# Fitting a helical minibinder to a single-stranded DNA-binding protein

How does a small helical protein grip a surface where aromatic rings lie among lysines, acids and amides? Nonpolar patches reward being covered, but burying a polar group without a partner carries a cost. That is the problem posed by the mostly β-strand site on our target, a single-stranded DNA-binding protein from Bacillota.

The target sequence is: MNNVCMSGRLAVVPEIKITKSGKEVVNATIAINRNRKDANGARIADFFDFTVWGQTAEYLAKFADKGARIEISGALRQQKYTNVAGQIVYSVYIEVGSLEIIDYKENKENKAESKPASSDGPNYLTGAPVDIPDDGMPF

Our starting binder, with 67 residues and three helices, is: HPERILSPEEFAEAMESARNERMDRVIGKVDDEEIVRIWSRFFHIFQEMLASGNRSLEELEREAKQI

Every structure and outcome here comes from computation, and no affinity has been measured. Each mutant is made from the best design so far, the baseline, and compared with it. All substitutions are in the binder.

## Helix 2 and the target's strands

Could D32Y, V36I and F43L boost affinity for the target? No, predicted binding falls sharply, and the mutant has no reliable pose. In the baseline, D32 forms a salt bridge with target K23, V36 rests on target T51 and Y93, and F43 lies against target F47, D49 and Y124. Losing a charge and a ring while adding bulk could each hurt, and we cannot separate these effects.

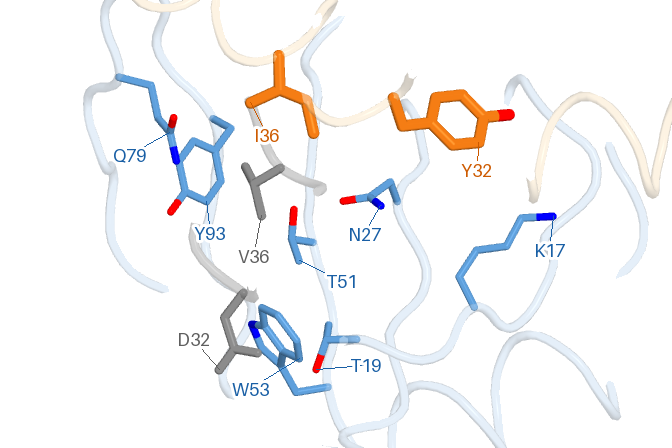
D32Y and V36I overlaid on the baseline's pose near target T19, W53 and Y93, with old side chains gray, new ones orange and target residues blue. Each close-up shows one of several predicted models, with close polar atoms joined by dashes; the text counts only contacts that most of the models share.

Would swapping the baseline for the A12V and W39N mutant improve our binder? No, it is a predicted setback. The large W39 ring covers target V12, N27, A28 and D49, whereas asparagine keeps only the N27 contact and a hydrogen bond to D49. The pose shifts, and binder position 12 moves from target L125 to A11 and F47. Lost coverage may be the cost, but the whole fit has changed.

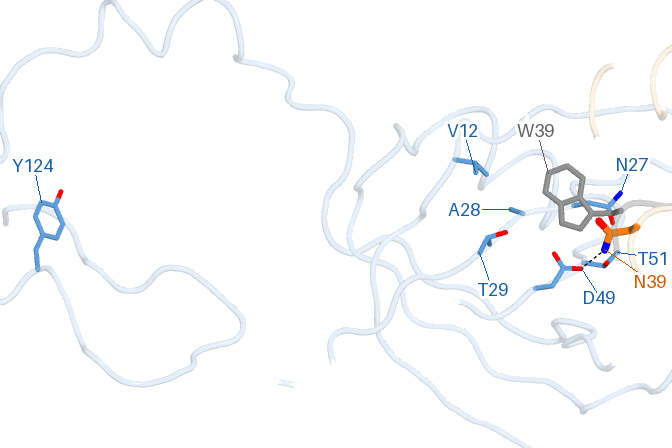
W39N beside target V12, N27, A28 and D49.

What do E13D, W39N and R41Q do to the strength of the complex? They are predicted to strengthen it, and this mutant becomes the baseline. D13 makes a salt bridge with target K66, where E13 had no steady partner. N39 again touches target N27 and hydrogen-bonds to D49, while Q41 keeps the contact with target Y81. The pose shifts, bringing binder E16 and R19 into hydrogen bonds with the target's backbone. Evidently the tryptophan is dispensable in the right company.

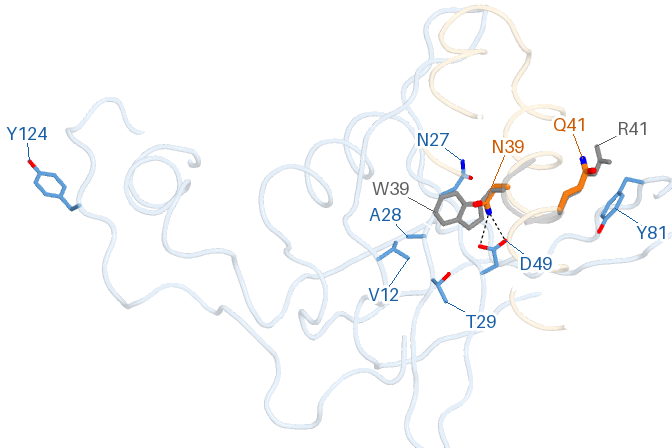
W39N and R41Q with target N27, D49 and Y81.

## The connecting loop and the flanking helices

What is the impact of R19H and V30A? Predicted binding strength decreases greatly, and no convincing pose emerges. R19 hydrogen-bonds to the backbone of target N27, which the shorter histidine may fail to reach. V30, in the binder's loop, pairs backbone to backbone with target K20. Alanine retains those atoms, so any harm there would probably be indirect.

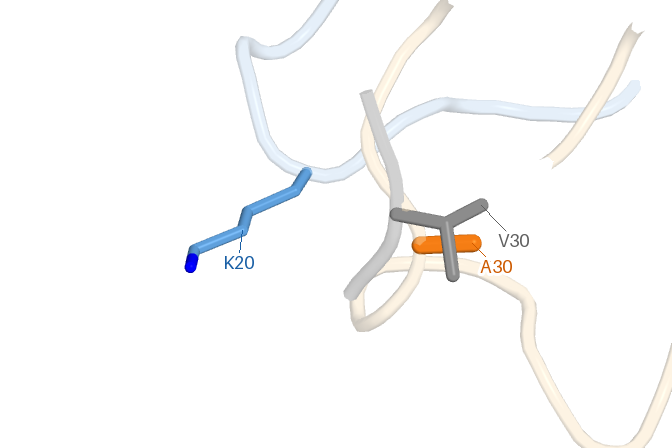
V30A next to target K20.

Gain, loss or no change from E9Q and R37E? A large predicted loss, with the binder's placement left uncertain. E9 has no steady contact, but R37 lies along target Q79 and Y81. Arginine's long chain and flat, positive tip suit an aromatic neighbour, and a shorter, negative glutamate may be a poor replacement.

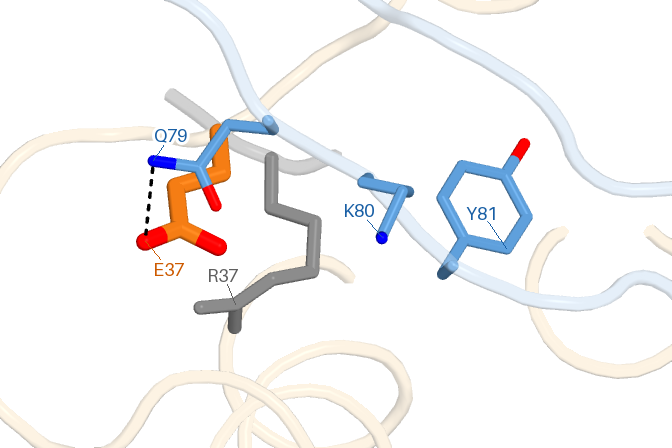
R37E near target Q79, K80 and Y81.

If we introduce M23D and L50F, does binding go down? Yes, it is predicted to drop steeply, without a dependable pose. M23 leans on target K17, while L50 has no regular partner. An aspartate sounds attractive near lysine, but much of lysine is hydrocarbon, which methionine can cover. The bulkier F50 might also disturb the binder's own packing.

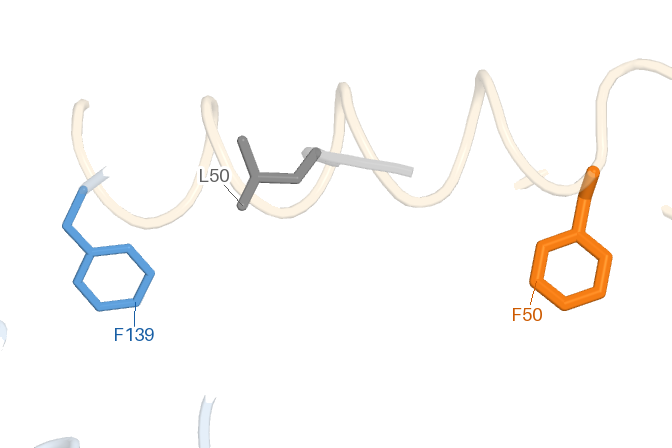
L50F overlaid on the baseline's pose, with target F139.

Could A12V, A14V and V36I tighten the interaction? No, they are expected to weaken it greatly. Binder V12 picks up target A11 and F47, position 14 stays off the interface, and I36 touches target W53, Q79 and Y93 just as valine does. Binder E16 loses its bonds to target V13 and K66. These contacts hardly explain so large a fall, though β-branched residues such as valine are less comfortable in helices than alanine.

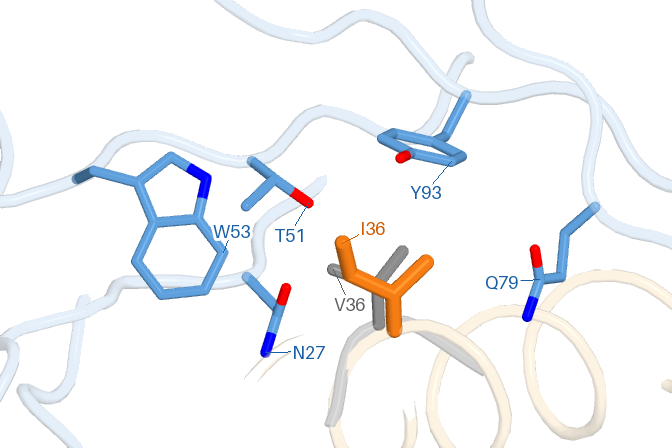
V36I among target T51, W53, Q79 and Y93.

Would the E9A and R37V mutant be an improvement? No, it is a major predicted setback, and its pose is unresolved. E9 has no lasting contact to lose, while valine is probably too short to follow R37 along target Q79 and Y81. Both mutants that alter positions 9 and 37 fare badly, and the contacts make the arginine the likelier reason.

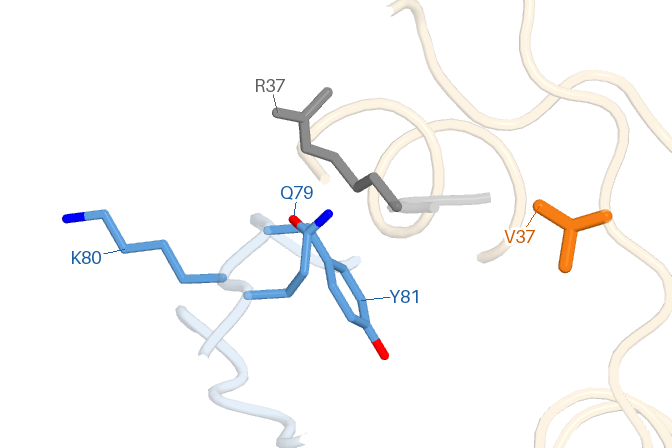
R37V overlaid on the baseline's pose beside target Q79, K80 and Y81.

## The aromatic patch and the lysine-rich edge

What do P8L, F43Y and F46Y do to the complex? They weaken it greatly in the prediction. Positions 8 and 46 make no steady target contact before or after. F43, however, sits against target T29, F47, F48 and D49, whereas Y43 only grazes T29, F47 and D49. The added hydroxyl may not fit this snug spot, though the other substitutions could affect the fold.

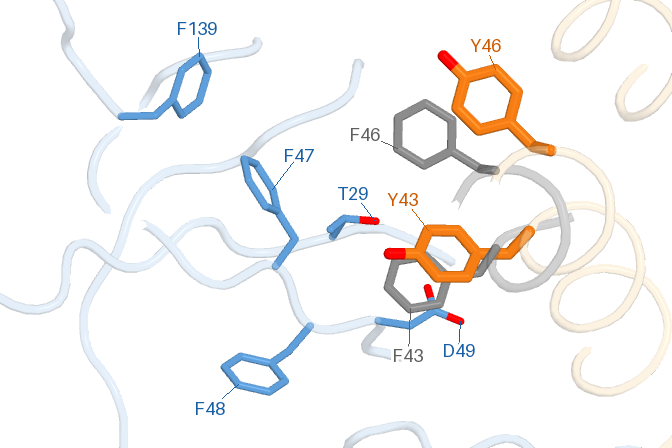
F43Y and F46Y with target T29, F47, F48, D49 and F139.

How do I27N and I35L affect binding strength? It is predicted to stay about the same, so we keep the baseline. In the loop, N27 trades isoleucine's packing on target I18 for a hydrogen bond to that residue's backbone and a contact with K17. L35 keeps target V25 but lets go of T19. This edge seems to allow modest exchanges.

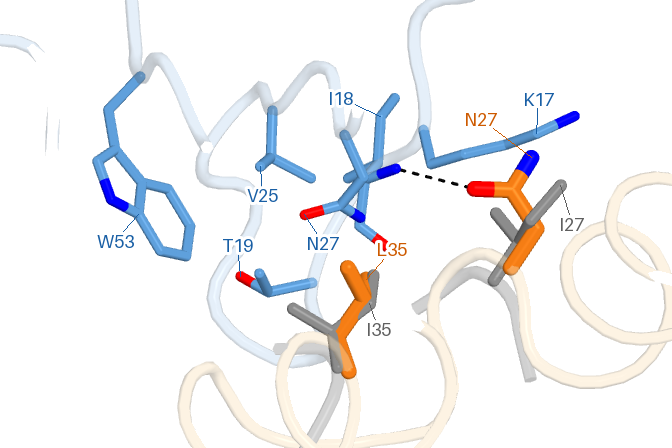
I27N and I35L near target K17, I18, T19 and V25.

Gain, loss or no change from D13P, D32Q and Q41E? A heavy predicted loss, with no trustworthy pose. The substitutions remove the acids that pair with target K66 and K23, and put a charge where Q41 meets target Y81. Proline also lacks the backbone NH that a helix needs, so several explanations compete.

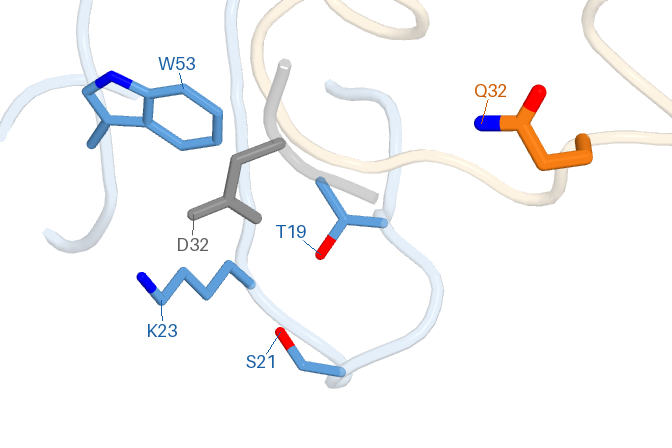
D32Q overlaid on the baseline's pose near target T19, S21, K23 and W53.

## The face of helix 1 and its neighbours

If we introduce E9Y and E16Q, does binding go down? No, it is predicted to rise, and both substitutions enter the baseline. Y9 settles onto target A31, A45 and F47, a nonpolar patch well suited to a ring, where glutamate made no steady contact. Q16 stays on target V12, gives up the K66 salt bridge, and moves its hydrogen bond from the backbone of target V13 to that of N27. Binder R19 now pairs with target D49. The gain comes even though binder G28 and V30 lose their backbone bonds to target I18 and K20.

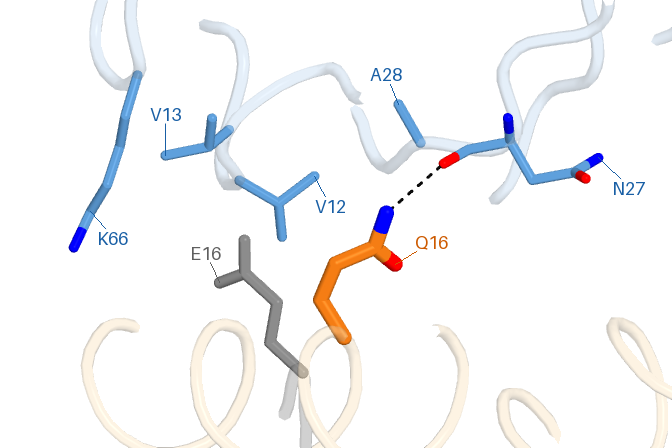
E16Q with target V12, V13, N27 and K66.

Could D13G and M15G boost affinity? No, predicted binding collapses, and no clear pose remains. D13 both touches target K66 and pairs with its charge, while M15 only brushes target T29. Glycine offers neither contact, and two glycines so close together probably loosen helix 1.

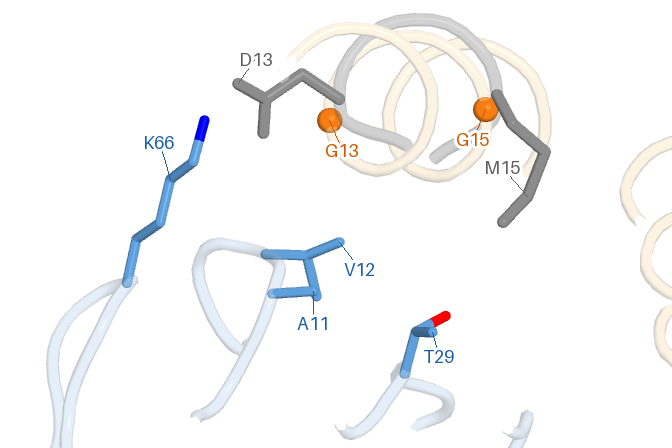
D13G and M15G near target V12, T29 and K66.

Would we do better with N20R and D32S? No, this is a severe predicted setback. N20 hydrogen-bonds to target E15 and touches K17, whereas R20 forms a salt bridge with E15 but leaves K17. S32 still meets target W53 but cannot keep the salt bridge to K23. Binder M23 also slips off target K17. One new charge pair apparently fails to repay these losses.

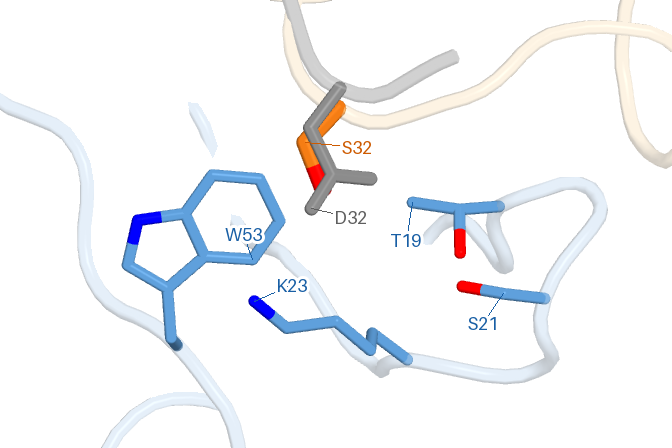
D32S beside target T19, S21, K23 and W53.

What do Y9I, Q16F and H44I do to the complex? They are predicted to weaken it drastically, leaving no well-defined pose. Isoleucines replace the Y9 ring on target A31, A45 and F47 and the H44 ring on target Y81 and V89. Phenylalanine cannot make Q16's hydrogen bond to target N27. Greasiness alone seems no substitute for shape and pairing.

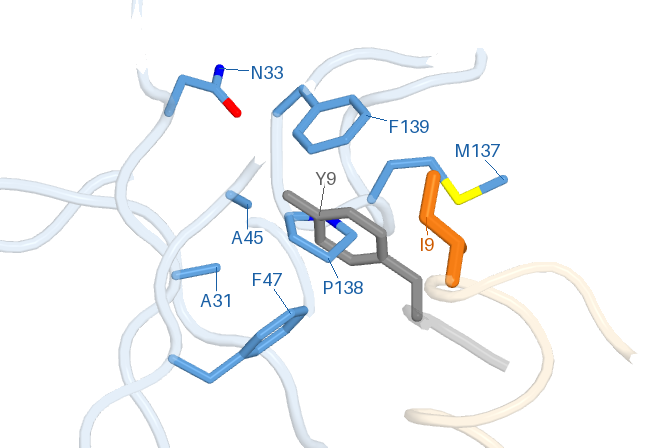
Y9I with target A31, N33, A45 and F47.

What is the impact of Q16E and V36I? Predicted binding strength decreases sharply. E16 still touches target V12 but loses the bond to the backbone of N27, perhaps because a carboxylate cannot donate a hydrogen as an amide can. I36 adds target T51 and W53 to valine's contacts with Q79 and Y93, so more contact need not mean a better fit. Every mutant carrying V36I has fared badly, although it never appears alone.

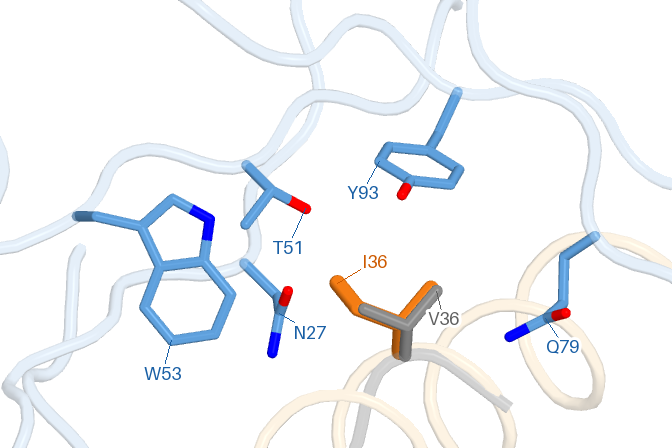
V36I against target T51, W53, Q79 and Y93.

Gain, loss or no change from Q16L and I35N? A large predicted loss. L16 rests on target V12 and T29 but cannot hydrogen-bond to N27. N35 does bond to target N27, yet gives up isoleucine's packing on T19. Binder N20 also loses target E15 and K17. The loop regains its backbone bonds to target I18 and K20, as it does with N20R and D32S, so those bonds alone seem insufficient.

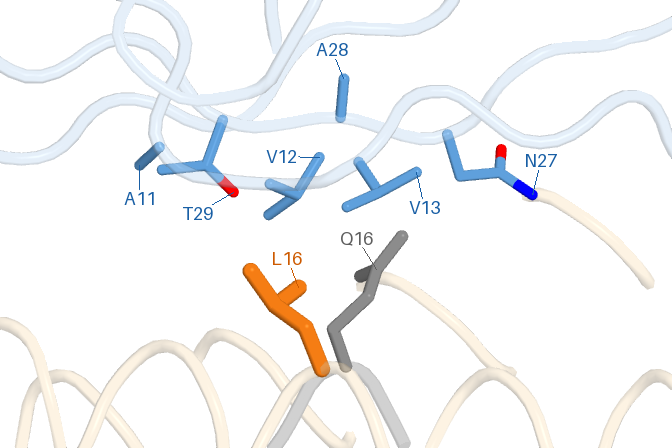
Q16L near target V12, N27 and T29.

If we introduce A12V and N20S, does binding go down? No, it is expected to go up, and this mutant becomes the baseline. Where A12 touches only target F47, valine also reaches target V12 and T29. The small S20 hydrogen-bonds to both target E15 and K17, whereas asparagine bonds only to E15. Earlier mutants with A12V lost ground, so its value may depend on its companions or on how helix 1 now sits.

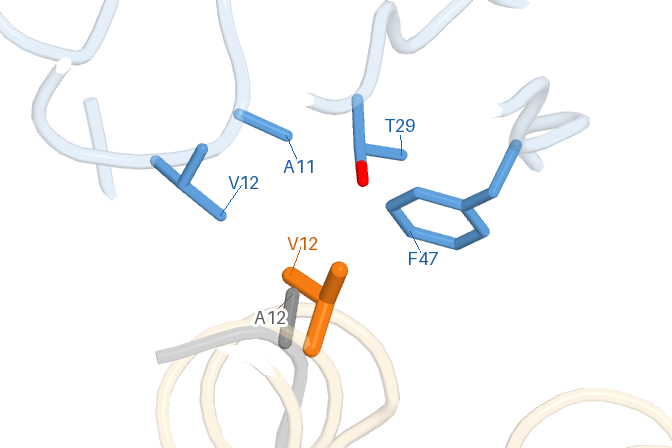
A12V among target A11, V12, T29 and F47.

## What the target wants

That last mutant is the best design overall, with a confidently modelled interface and far better predicted binding than the start. It carries E9Y, A12V, E13D, E16Q, N20S, W39N and R41Q.

Its sequence is: HPERILSPYEFVDAMQSARSERMDRVIGKVDDEEIVRINSQFFHIFQEMLASGNRSLEELEREAKQI

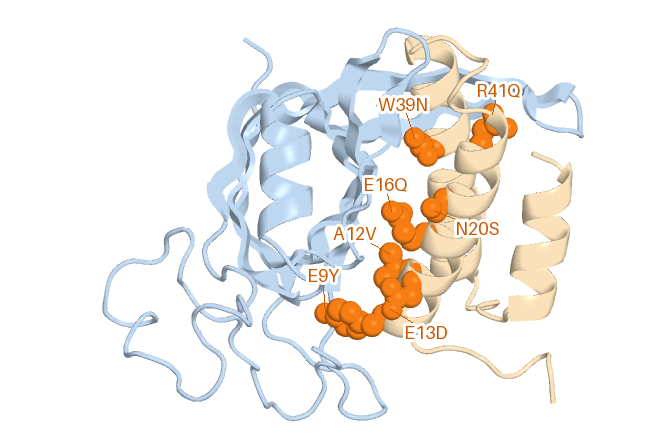
The final complex, with the target pale blue, the binder pale orange and side chains that differ from the start shown as orange spheres.

The predictions favor nonpolar cover around target F47, supplied by tyrosine at binder position 9, valine at 12 and phenylalanine at 43. Around it they favor well-placed polar groups: aspartates at 13 and 32 for target K66 and K23, an amide at 16 for the backbone of target N27, arginine at 19 for target D49, and a small hydroxyl at 20 between target E15 and K17. Binder M23 covers target K17, while V36, R37 and H44 hold the region around target Q79, Y81 and Y93. Asparagine is enough at 39 in this pose, and positions 27 and 35 allow some variation.

The predictions disfavor glycine or proline within helix 1, extra bulk at 36, leucine or tyrosine at 43, nonpolar residues at 16, and removal of the charged partners. Because substitutions always came in groups, each of these preferences remains an inference.